# A nanobody against a histidine kinase

The starting design is a nanobody (VHH) whose three binding loops lie across a helix and the neighbouring strands of a histidine kinase, possibly just one domain of that protein. All structures and binding effects here are predicted, not measured.

Target sequence: MNTATMERPLAAVATGEAAASRSLDLQFSTAHEMHEGLDKAVATLIETAKASACGILVTRLHPGRFQVAVDESVPFGETYESIAA

Starting design: EVKLVESGGGLVQPGGSLRLSCAASGFTFSYKNMGWYRQTPGKQRDLVADIRPGGYTRYGDSVKGRFTISRDNTKNTVYLQMNSLKPEDTAVYYCAARSSISGFGQYWGQGTQVTVSS

This is the structural model for those sequences.
């Protein structure tokens, strides 16, 4: 039973040299917290995405666990979603 | 409770202007994609314009150049400035709030009627 927190596990840091400033790794315990938390995470990264002229990728790592990151493969102004393999 | 309250609709002559407002509460406004949709009887709601966090905007083809969407995050309000109105713009206009993440529903206002007629 996890509550929404702003977590920075090693996996988020390992996504790239600037991953800590360009990504968030988040864990949510309820669907309500997930809804609000993911929207907040996207909004938090907007200025970084604008500076990089690209979009934001939301990756589900596990049930309730997500990485939200500025991603060069996502078109400017867009938010894409994926499920990690 | 999420609430979206539209205002500013009415009757206007062709070529006229109206400004719609949508006051929002019950969610963190600055995180949401906000939009205006319109619907005529018997048809589905069509996108008129939306505005995302960070100010990215999108317009329906029939309103580009005539309508402008904007938002004021300090007032939790989204606006639609409608210029050069035409009879085909007659519809009920709905405010909507949507997550950037798929799988969550949209929230809708009750709608405000816009009628363009001479």
């Amino acid at each position: 039973m996890n509550t929404a927190t702003m977590e920075r596990p090693l996996a988020a840091v390992a996504t790239g040299e600037a991953a800590a400033s360009r990504s968030l790794d988040l864990q949510f315990s309820t669907a309500h917290e997930m809804h609000e938390g993911l929207d907040k995470a996207v909004a938090t990264l907007i200025e970084t995405a604008k500076a990089s002229a690209c979009g934001i990728l939301v990756t589900r790592l596990h049930p309730g666990r997500f990485q939200v990151a500025v991603d060069e493969s996502v078109p400017f102004g867009e938010t894409y979603e994926s499920i990690a393999a | 409770e999420v609430k979206l309250v539209e205002s500013g609709g009415g009757l206007v002559q062709p070529g006229g202007s109206l400004r719609l407002s949508c006051a929002a509460s019950g969610f963190t406004f600055s995180y949401k994609n906000m939009g205006w949709y319109r619907q005529t009887p018997g048809k589905q709601r069509d996108l008129v314009a939306d505005i995302r966090p960070g100010g990215y905007t999108r317009y329906g083809d029939s309103v580009k150049g005539r309508f402008t969407i904007s938002r004021d995050n300090t007032k939790n309000t989204v606006y639609l400035q409608m210029n050069s109105l035409k009879p085909e713009d007659t519809a009920v206009y709905y405010c909507a709030a949507r997550s950037s993440i798929s799988g969550f529903g949209q929230y809708w206002g009750q709608g405000t009627q816009v009628t363009v007629s001479s």

Numbering is sequential along each chain. In the binder's CDR1, Y31 rests on the target helix and K32 forms a salt bridge with target D39. CDR2 reaches target K50 and the stretch from F76 to E78. CDR3 sets I101 and F104 against target M34, H35, L38 and V58, while its serines hydrogen-bond to target D39 and E81. Every replacement is made in the binder, on the best design so far.

## The acidic residues and the CDR2 edge

Binder S102 hydrogen-bonds to target E81 through both backbone and side chain. How does S102G stack up against the starting design? It falls behind in predicted binding. Glycine keeps only the backbone bond, so the missing hydroxyl, or a looser loop, may be the cost.

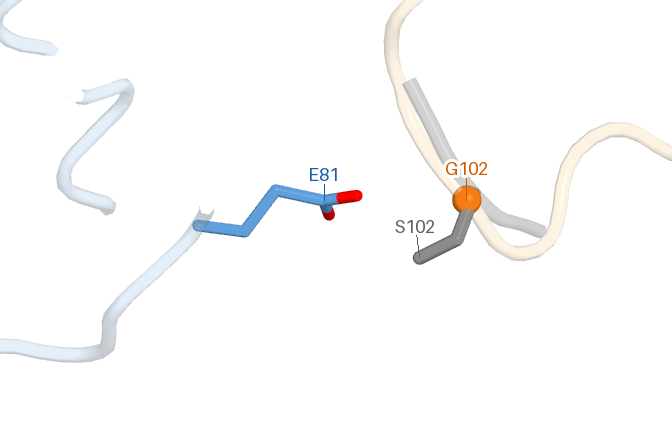
S102G beside target E81, with the old side chain gray, the new one orange and target residues blue. In every panel, a dashed line is a polar contact in that particular model; the text follows the consensus of the predictions, so the two can differ.

Binder Y31 lies against target D39, K40 and A43, while binder R52 bonds to the backbone of target G77 and pairs with E78. What is the net effect of Y31D with R52Q? A large predicted loss. The variant cannot be placed reliably on the target. Putting an acid near target D39 and removing a salt bridge could both contribute.

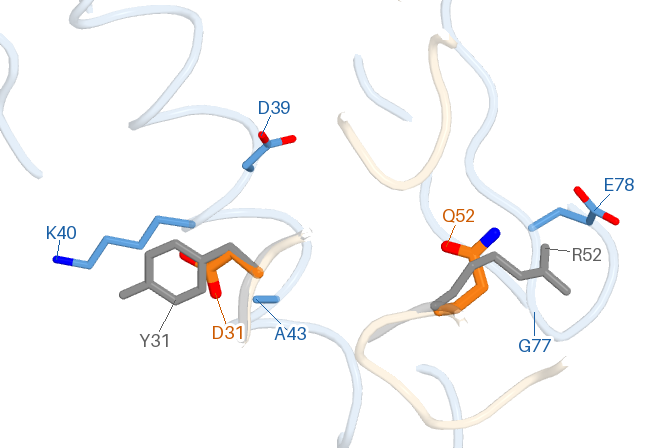
Y31D and R52Q laid onto the earlier design's pose, with target D39, K40, A43, G77 and E78.

Binder P53 only grazes target I46, and binder S102 bonds to target E81. Is binding lower or higher after P53V with S102R? Higher, by prediction, and this becomes the best design so far. V53 settles against target A43 and I46, while R102 keeps just the backbone bond to E81. Binder Y31 also gains target E36, and binder F104 gains target L38, although binder K32, R52 and S100 lose polar links to target H35, E78 and D39, respectively. Better nonpolar contact plausibly outweighs those losses, but neither replacement can be credited alone.

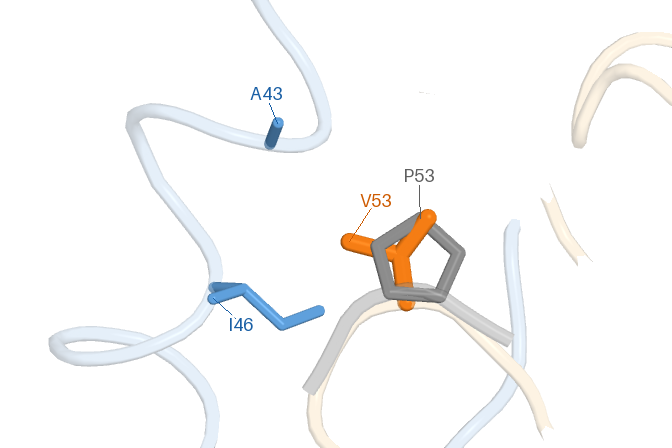
P53V with target A43 and I46.

Binder Y56 sits against target K50, F76 and G77. Is Y56F worth pursuing? Yes, it is predicted to bind better and is carried forward. The ring keeps the same neighbours, and binder I101 picks up contact with target V58. This spot may prefer a less polar ring, though the local contacts do not explain the gain.

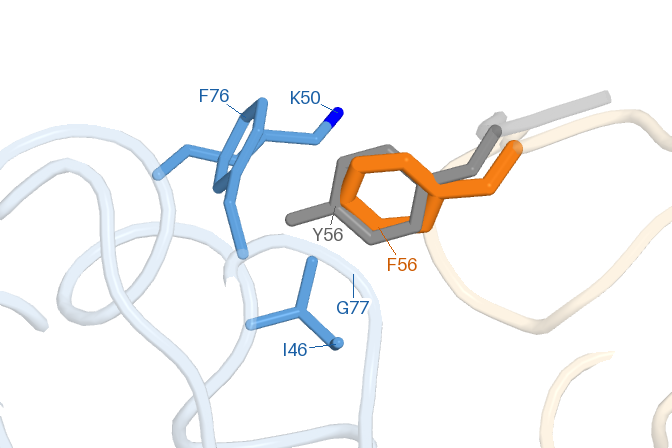
Y56F among target I46, K50, F76 and G77.

## Along the target helix and the strand beside it

Binder Y31 covers target D39, K40 and A43, and binder S99 hydrogen-bonds to D39. How does Y31I with S99K compare with the best design so far? It is predicted to fall far behind. No dependable binding arrangement emerges. Lysine could in principle pair with D39, but it may be too long for this site, and isoleucine lacks tyrosine's broad face.

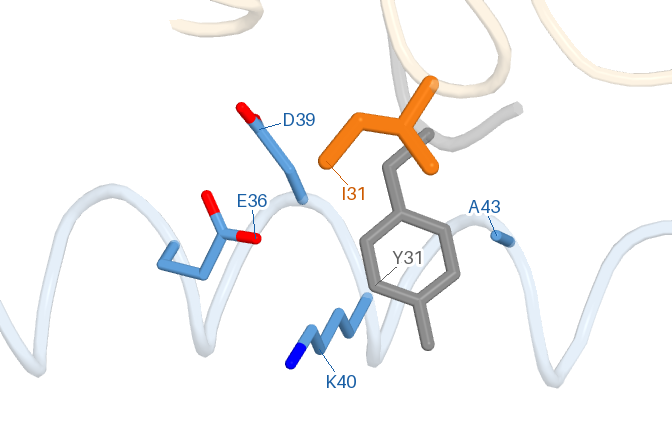
Y31I with target E36, D39, K40 and A43.

Binder S99 bonds to target D39, and the backbone of binder R102 bonds to target E81. What is the net effect of S99N with R102Y? A large loss in computed binding. The binder shifts, leaving N99 just brushing target H35 and D39, and Y102 against E81 without the backbone bond. Binder Y31 loses target D39, and binder S100 loses target T79. The lost hydrogen bonds may have held the loop in register.

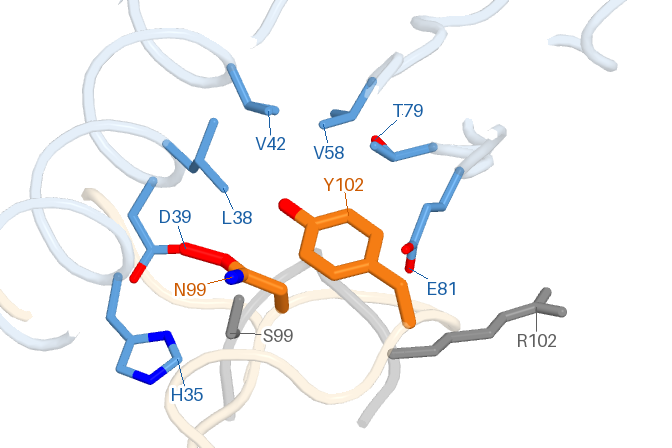
S99N and R102Y with target H35, L38, D39, V42, V58, T79 and E81.

The backbone of binder G54 bonds to target K50, and binder I101 nestles among target L38, V58 and E81. Is binding lower or higher after G54D with I101R? Far lower, the prediction says. The binder's position becomes uncertain. A charge in the largely nonpolar site of I101 is a likely problem, and the CDR2 turn may also need glycine's flexibility.

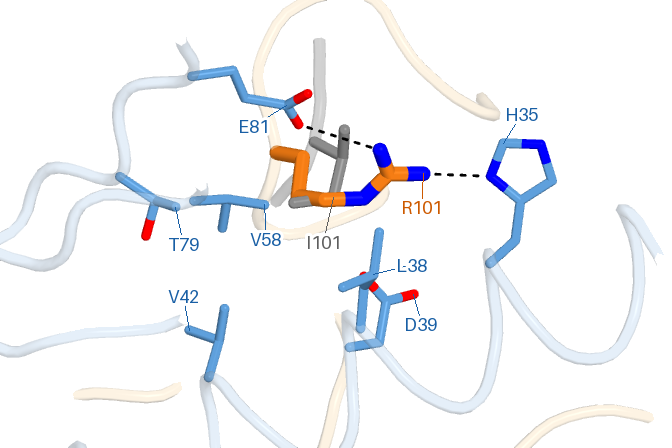
I101R with target H35, L38, D39, V42, V58, T79 and E81.

Binder S100 touches target V42 and T79, next to the backbone bond from binder R102 to target E81. Is S100W with R102S worth pursuing? No, it is expected to bind far worse. No trustworthy complex is obtained. Since the starting design accommodates serine at 102, the bulk of tryptophan is the likelier cause, though it is not tested alone.

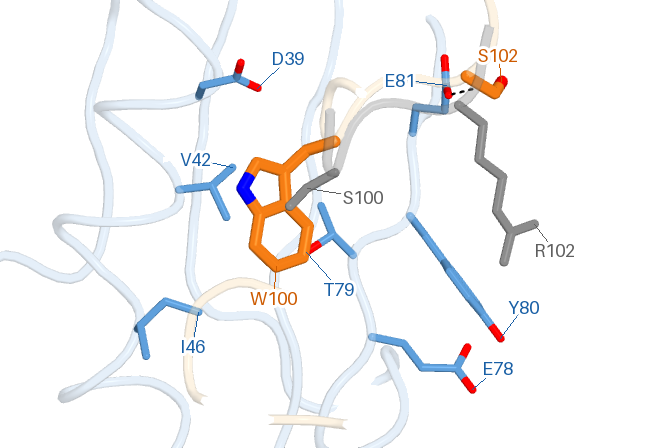
S100W and R102S with target D39, V42, I46 and E78 through E81.

Binder S100 touches target V42 and T79, while binder G103 has no lasting contact with the target. How does S100P with G103S stack up against the best design so far? It comes out ahead in predicted binding, and both replacements are kept. P100 rests on V42, and S103 bonds to target E81 through backbone and side chain. Proline may stiffen the loop while serine anchors it, but their contributions cannot be separated.

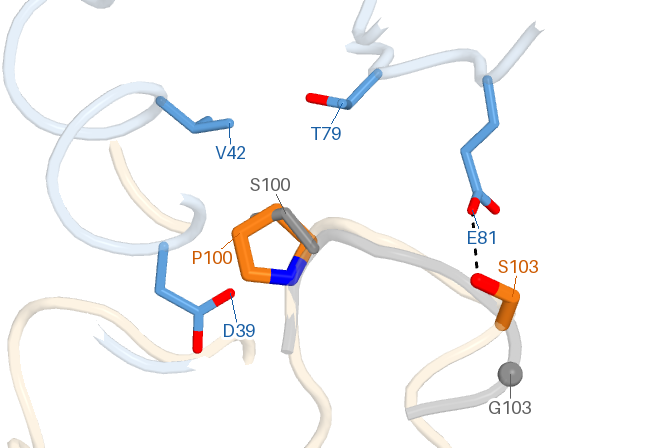
S100P and G103S with target D39, V42, T79 and E81.

## The aromatic contacts and the rim

Binder F56 meets target K50, F76 and G77, and binder F104 meets target M34, H35 and L38. What is the net effect of F56A with F104N? A net loss in modelled binding. A56 hardly reaches F76 and G77, and N104 retains only H35. Removing the rings probably leaves nonpolar surface uncovered at both ends of the site.

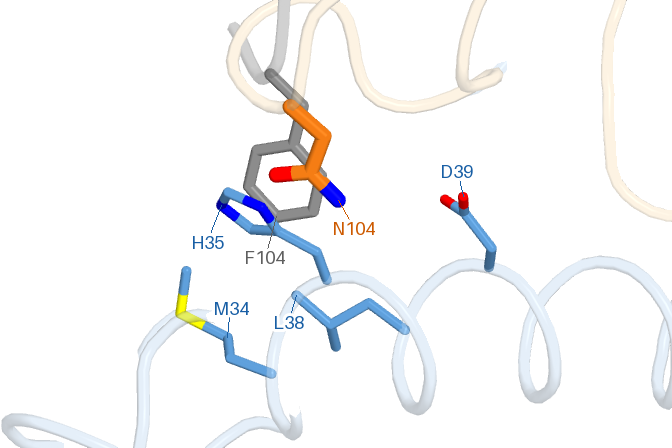
F104N with target M34, H35, L38 and D39.

Binder Y31 spans target E36, D39, K40 and A43. Is binding lower or higher after Y31F? Neither: it is predicted to be essentially the same, so tyrosine stays. F31 gives up E36 but holds the other neighbours, which suggests that the hydroxyl adds little.

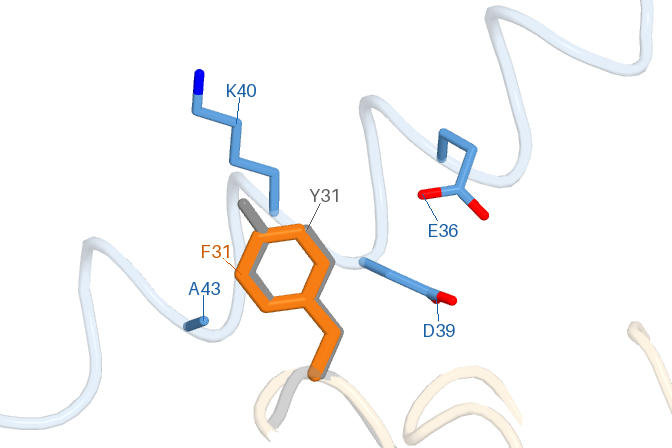
Y31F with target E36, D39, K40 and A43.

Binder Q106 makes no consistent contact with the target. Is Q106A worth pursuing? Not for binding, which is predicted to be unchanged, and it is not kept. Alanine likewise stays clear of the target, as suits a position outside the interface. Binder R102 gains a bond to the backbone of target T79, with no evident benefit.

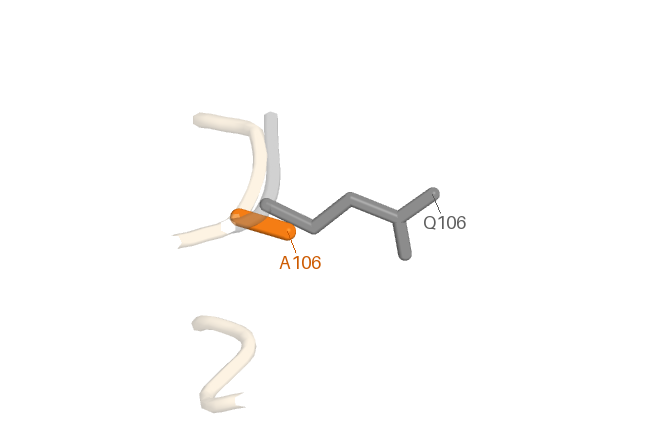
Q106A, with no target residue close enough to be drawn.

## The nonpolar patch and its polar neighbours

Binder I101 now contacts target L38, V42, V58 and E81, while binder Q106 lies off the interface. How does I101V with Q106A compare with the best design so far? It is roughly level in predicted binding and is not adopted. V101 retains only E81, and A106 still has no steady partner. The contacts do not explain why the shorter side chain costs so little.

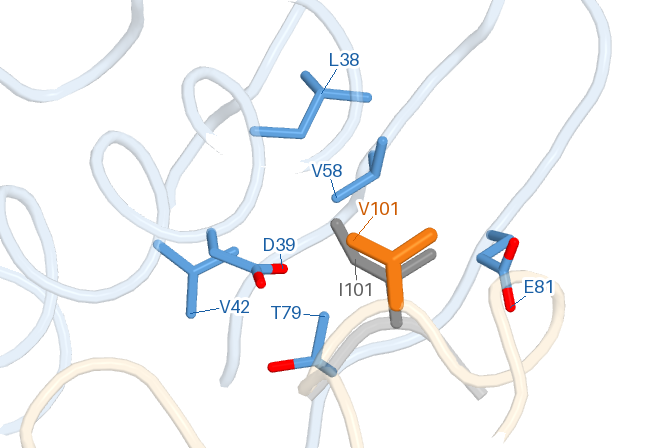
I101V with target L38, D39, V42, V58, T79 and E81.

Starting again from binder I101 against target L38, V42, V58 and E81, what is the net effect of I101L? No net effect is predicted, and isoleucine remains. Leucine keeps all but V42, and binder R102 again bonds to the backbone of target T79. The position seems tolerant of different aliphatic shapes.

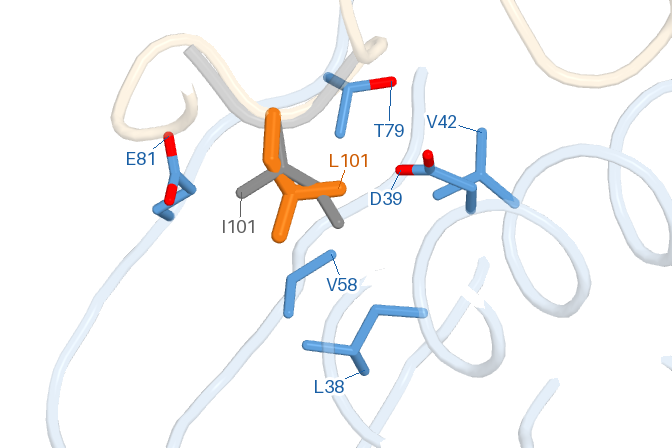
I101L with target L38, D39, V42, V58, T79 and E81.

Binder Y31 lies along target E36, D39, K40 and A43, and binder P100 rests on target V42. Is binding lower or higher after Y31F with P100Y? Much lower, as computed. F31 again loses E36, Y100 reaches target V42, I46 and T79, and binder F56 loses target G77. Because Y31F alone is neutral, P100Y is the probable cause. Its ring touches more of the target, but may crowd the interface or change the loop's shape.

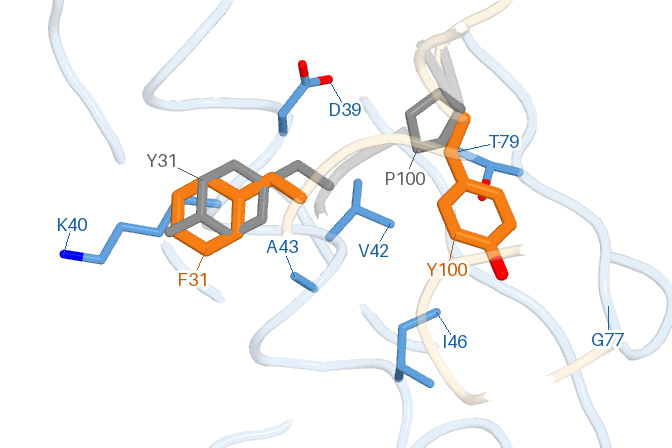
Y31F and P100Y with target D39, K40, V42, A43, I46, G77 and T79.

In the best design so far, binder R52 bonds to the backbone of target G77 and once more forms a salt bridge with E78. Binder R102 holds target E81 through its own backbone. Is R52Y with R102E worth pursuing? No, it is predicted to bind worse. Y52 merely leans on G77, E102 scarcely meets E81, and binder F56 loses target K50 and G77. Losing positive charge and adding an acid probably suits this acidic strand poorly.

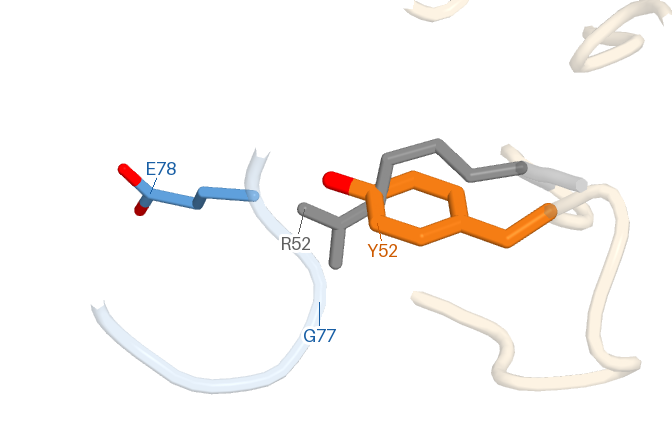
R52Y with target G77 and E78.

Binder I101 sits among target L38, V42, V58 and E81. How does I101R alone stack up against the best design so far? It is far behind in predicted binding. Arginine still touches L38, V58 and E81, and even adds a salt bridge to target D39 and a bond to the backbone of target H35. However, binder F104 loses target M34 and L38. Burying a charge and disturbing that ring likely cost more than the new bonds return.

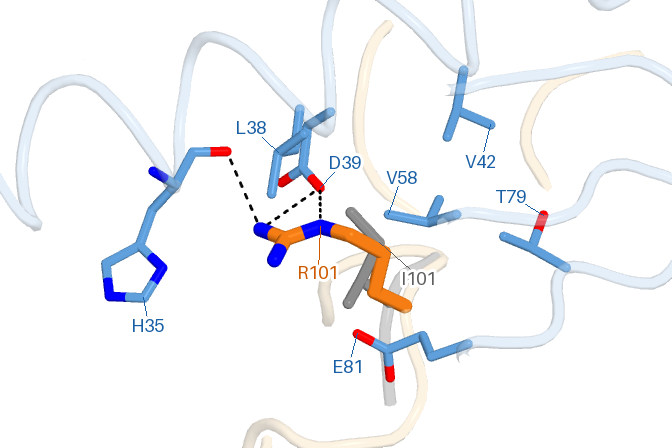
I101R among target H35, L38, D39, V42, V58, T79 and E81.

Binder S99 hydrogen-bonds to target D39, and the backbone of binder R102 bonds to target E81. What is the net effect of S99V with R102N? A large predicted loss. The variant has no well-defined placement from which to read contacts. Valine cannot replace serine's side-chain hydrogen bond, which may explain the result, although R102N could share the blame.

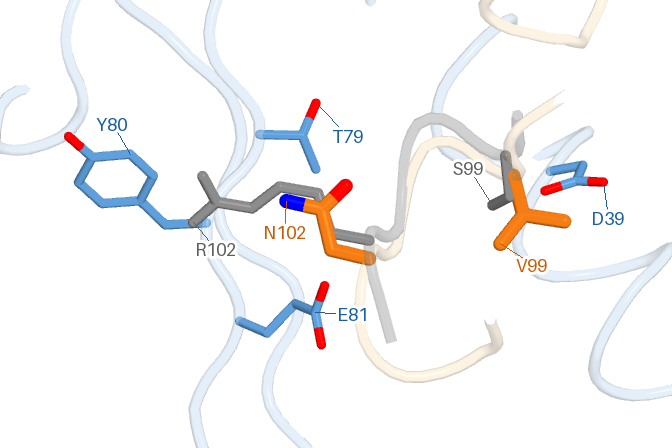
S99V and R102N with target D39, T79, Y80 and E81.

## The interface as a whole

The best design overall carries P53V, Y56F, S100P, S102R and G103S. It is predicted to bind far better than the starting design, and its interface is modelled with confidence.

Final design: EVKLVESGGGLVQPGGSLRLSCAASGFTFSYKNMGWYRQTPGKQRDLVADIRVGGFTRYGDSVKGRFTISRDNTKNTVYLQMNSLKPEDTAVYYCAARSPIRSFGQYWGQGTQVTVSS

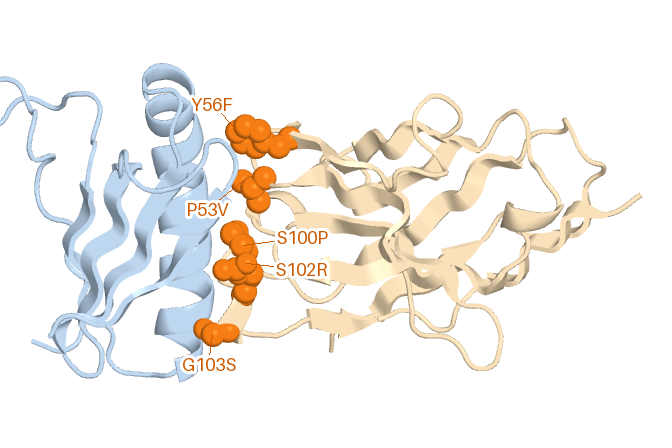
The whole final complex, with the target pale blue, the binder pale orange and the side chains that differ from the start as orange spheres.

Along the target helix, the predictions favor nonpolar side chains of fitting size. Binder position 31 takes tyrosine or phenylalanine against target D39, K40 and A43. Position 101 takes isoleucine, leucine or valine, but not arginine. Binder V53 against target A43 and I46, and binder P100 against target V42, belong to the favored set, though each arrives alongside another replacement. Phenylalanines at binder 56 and 104 cover the two ends of the site.

Around these, the predictions favor compact hydrogen-bonding residues and positive partners for the target's acids. Binder S99 and K32 serve target D39, binder R52 serves target E78, and binder S103 and the backbone of 102 serve target E81. The backbone of binder G54 holds target K50.

The predictions argue against large aromatic residues at binder 100, removing the rings at 56 and 104 together, and placing acids near the target's own. Every variant that replaces binder S99 also fares far worse, though always with a second change, so serine is the safer choice there. Above all, they disfavor bulky or charged residues at binder 100 and 101, even when those add contacts.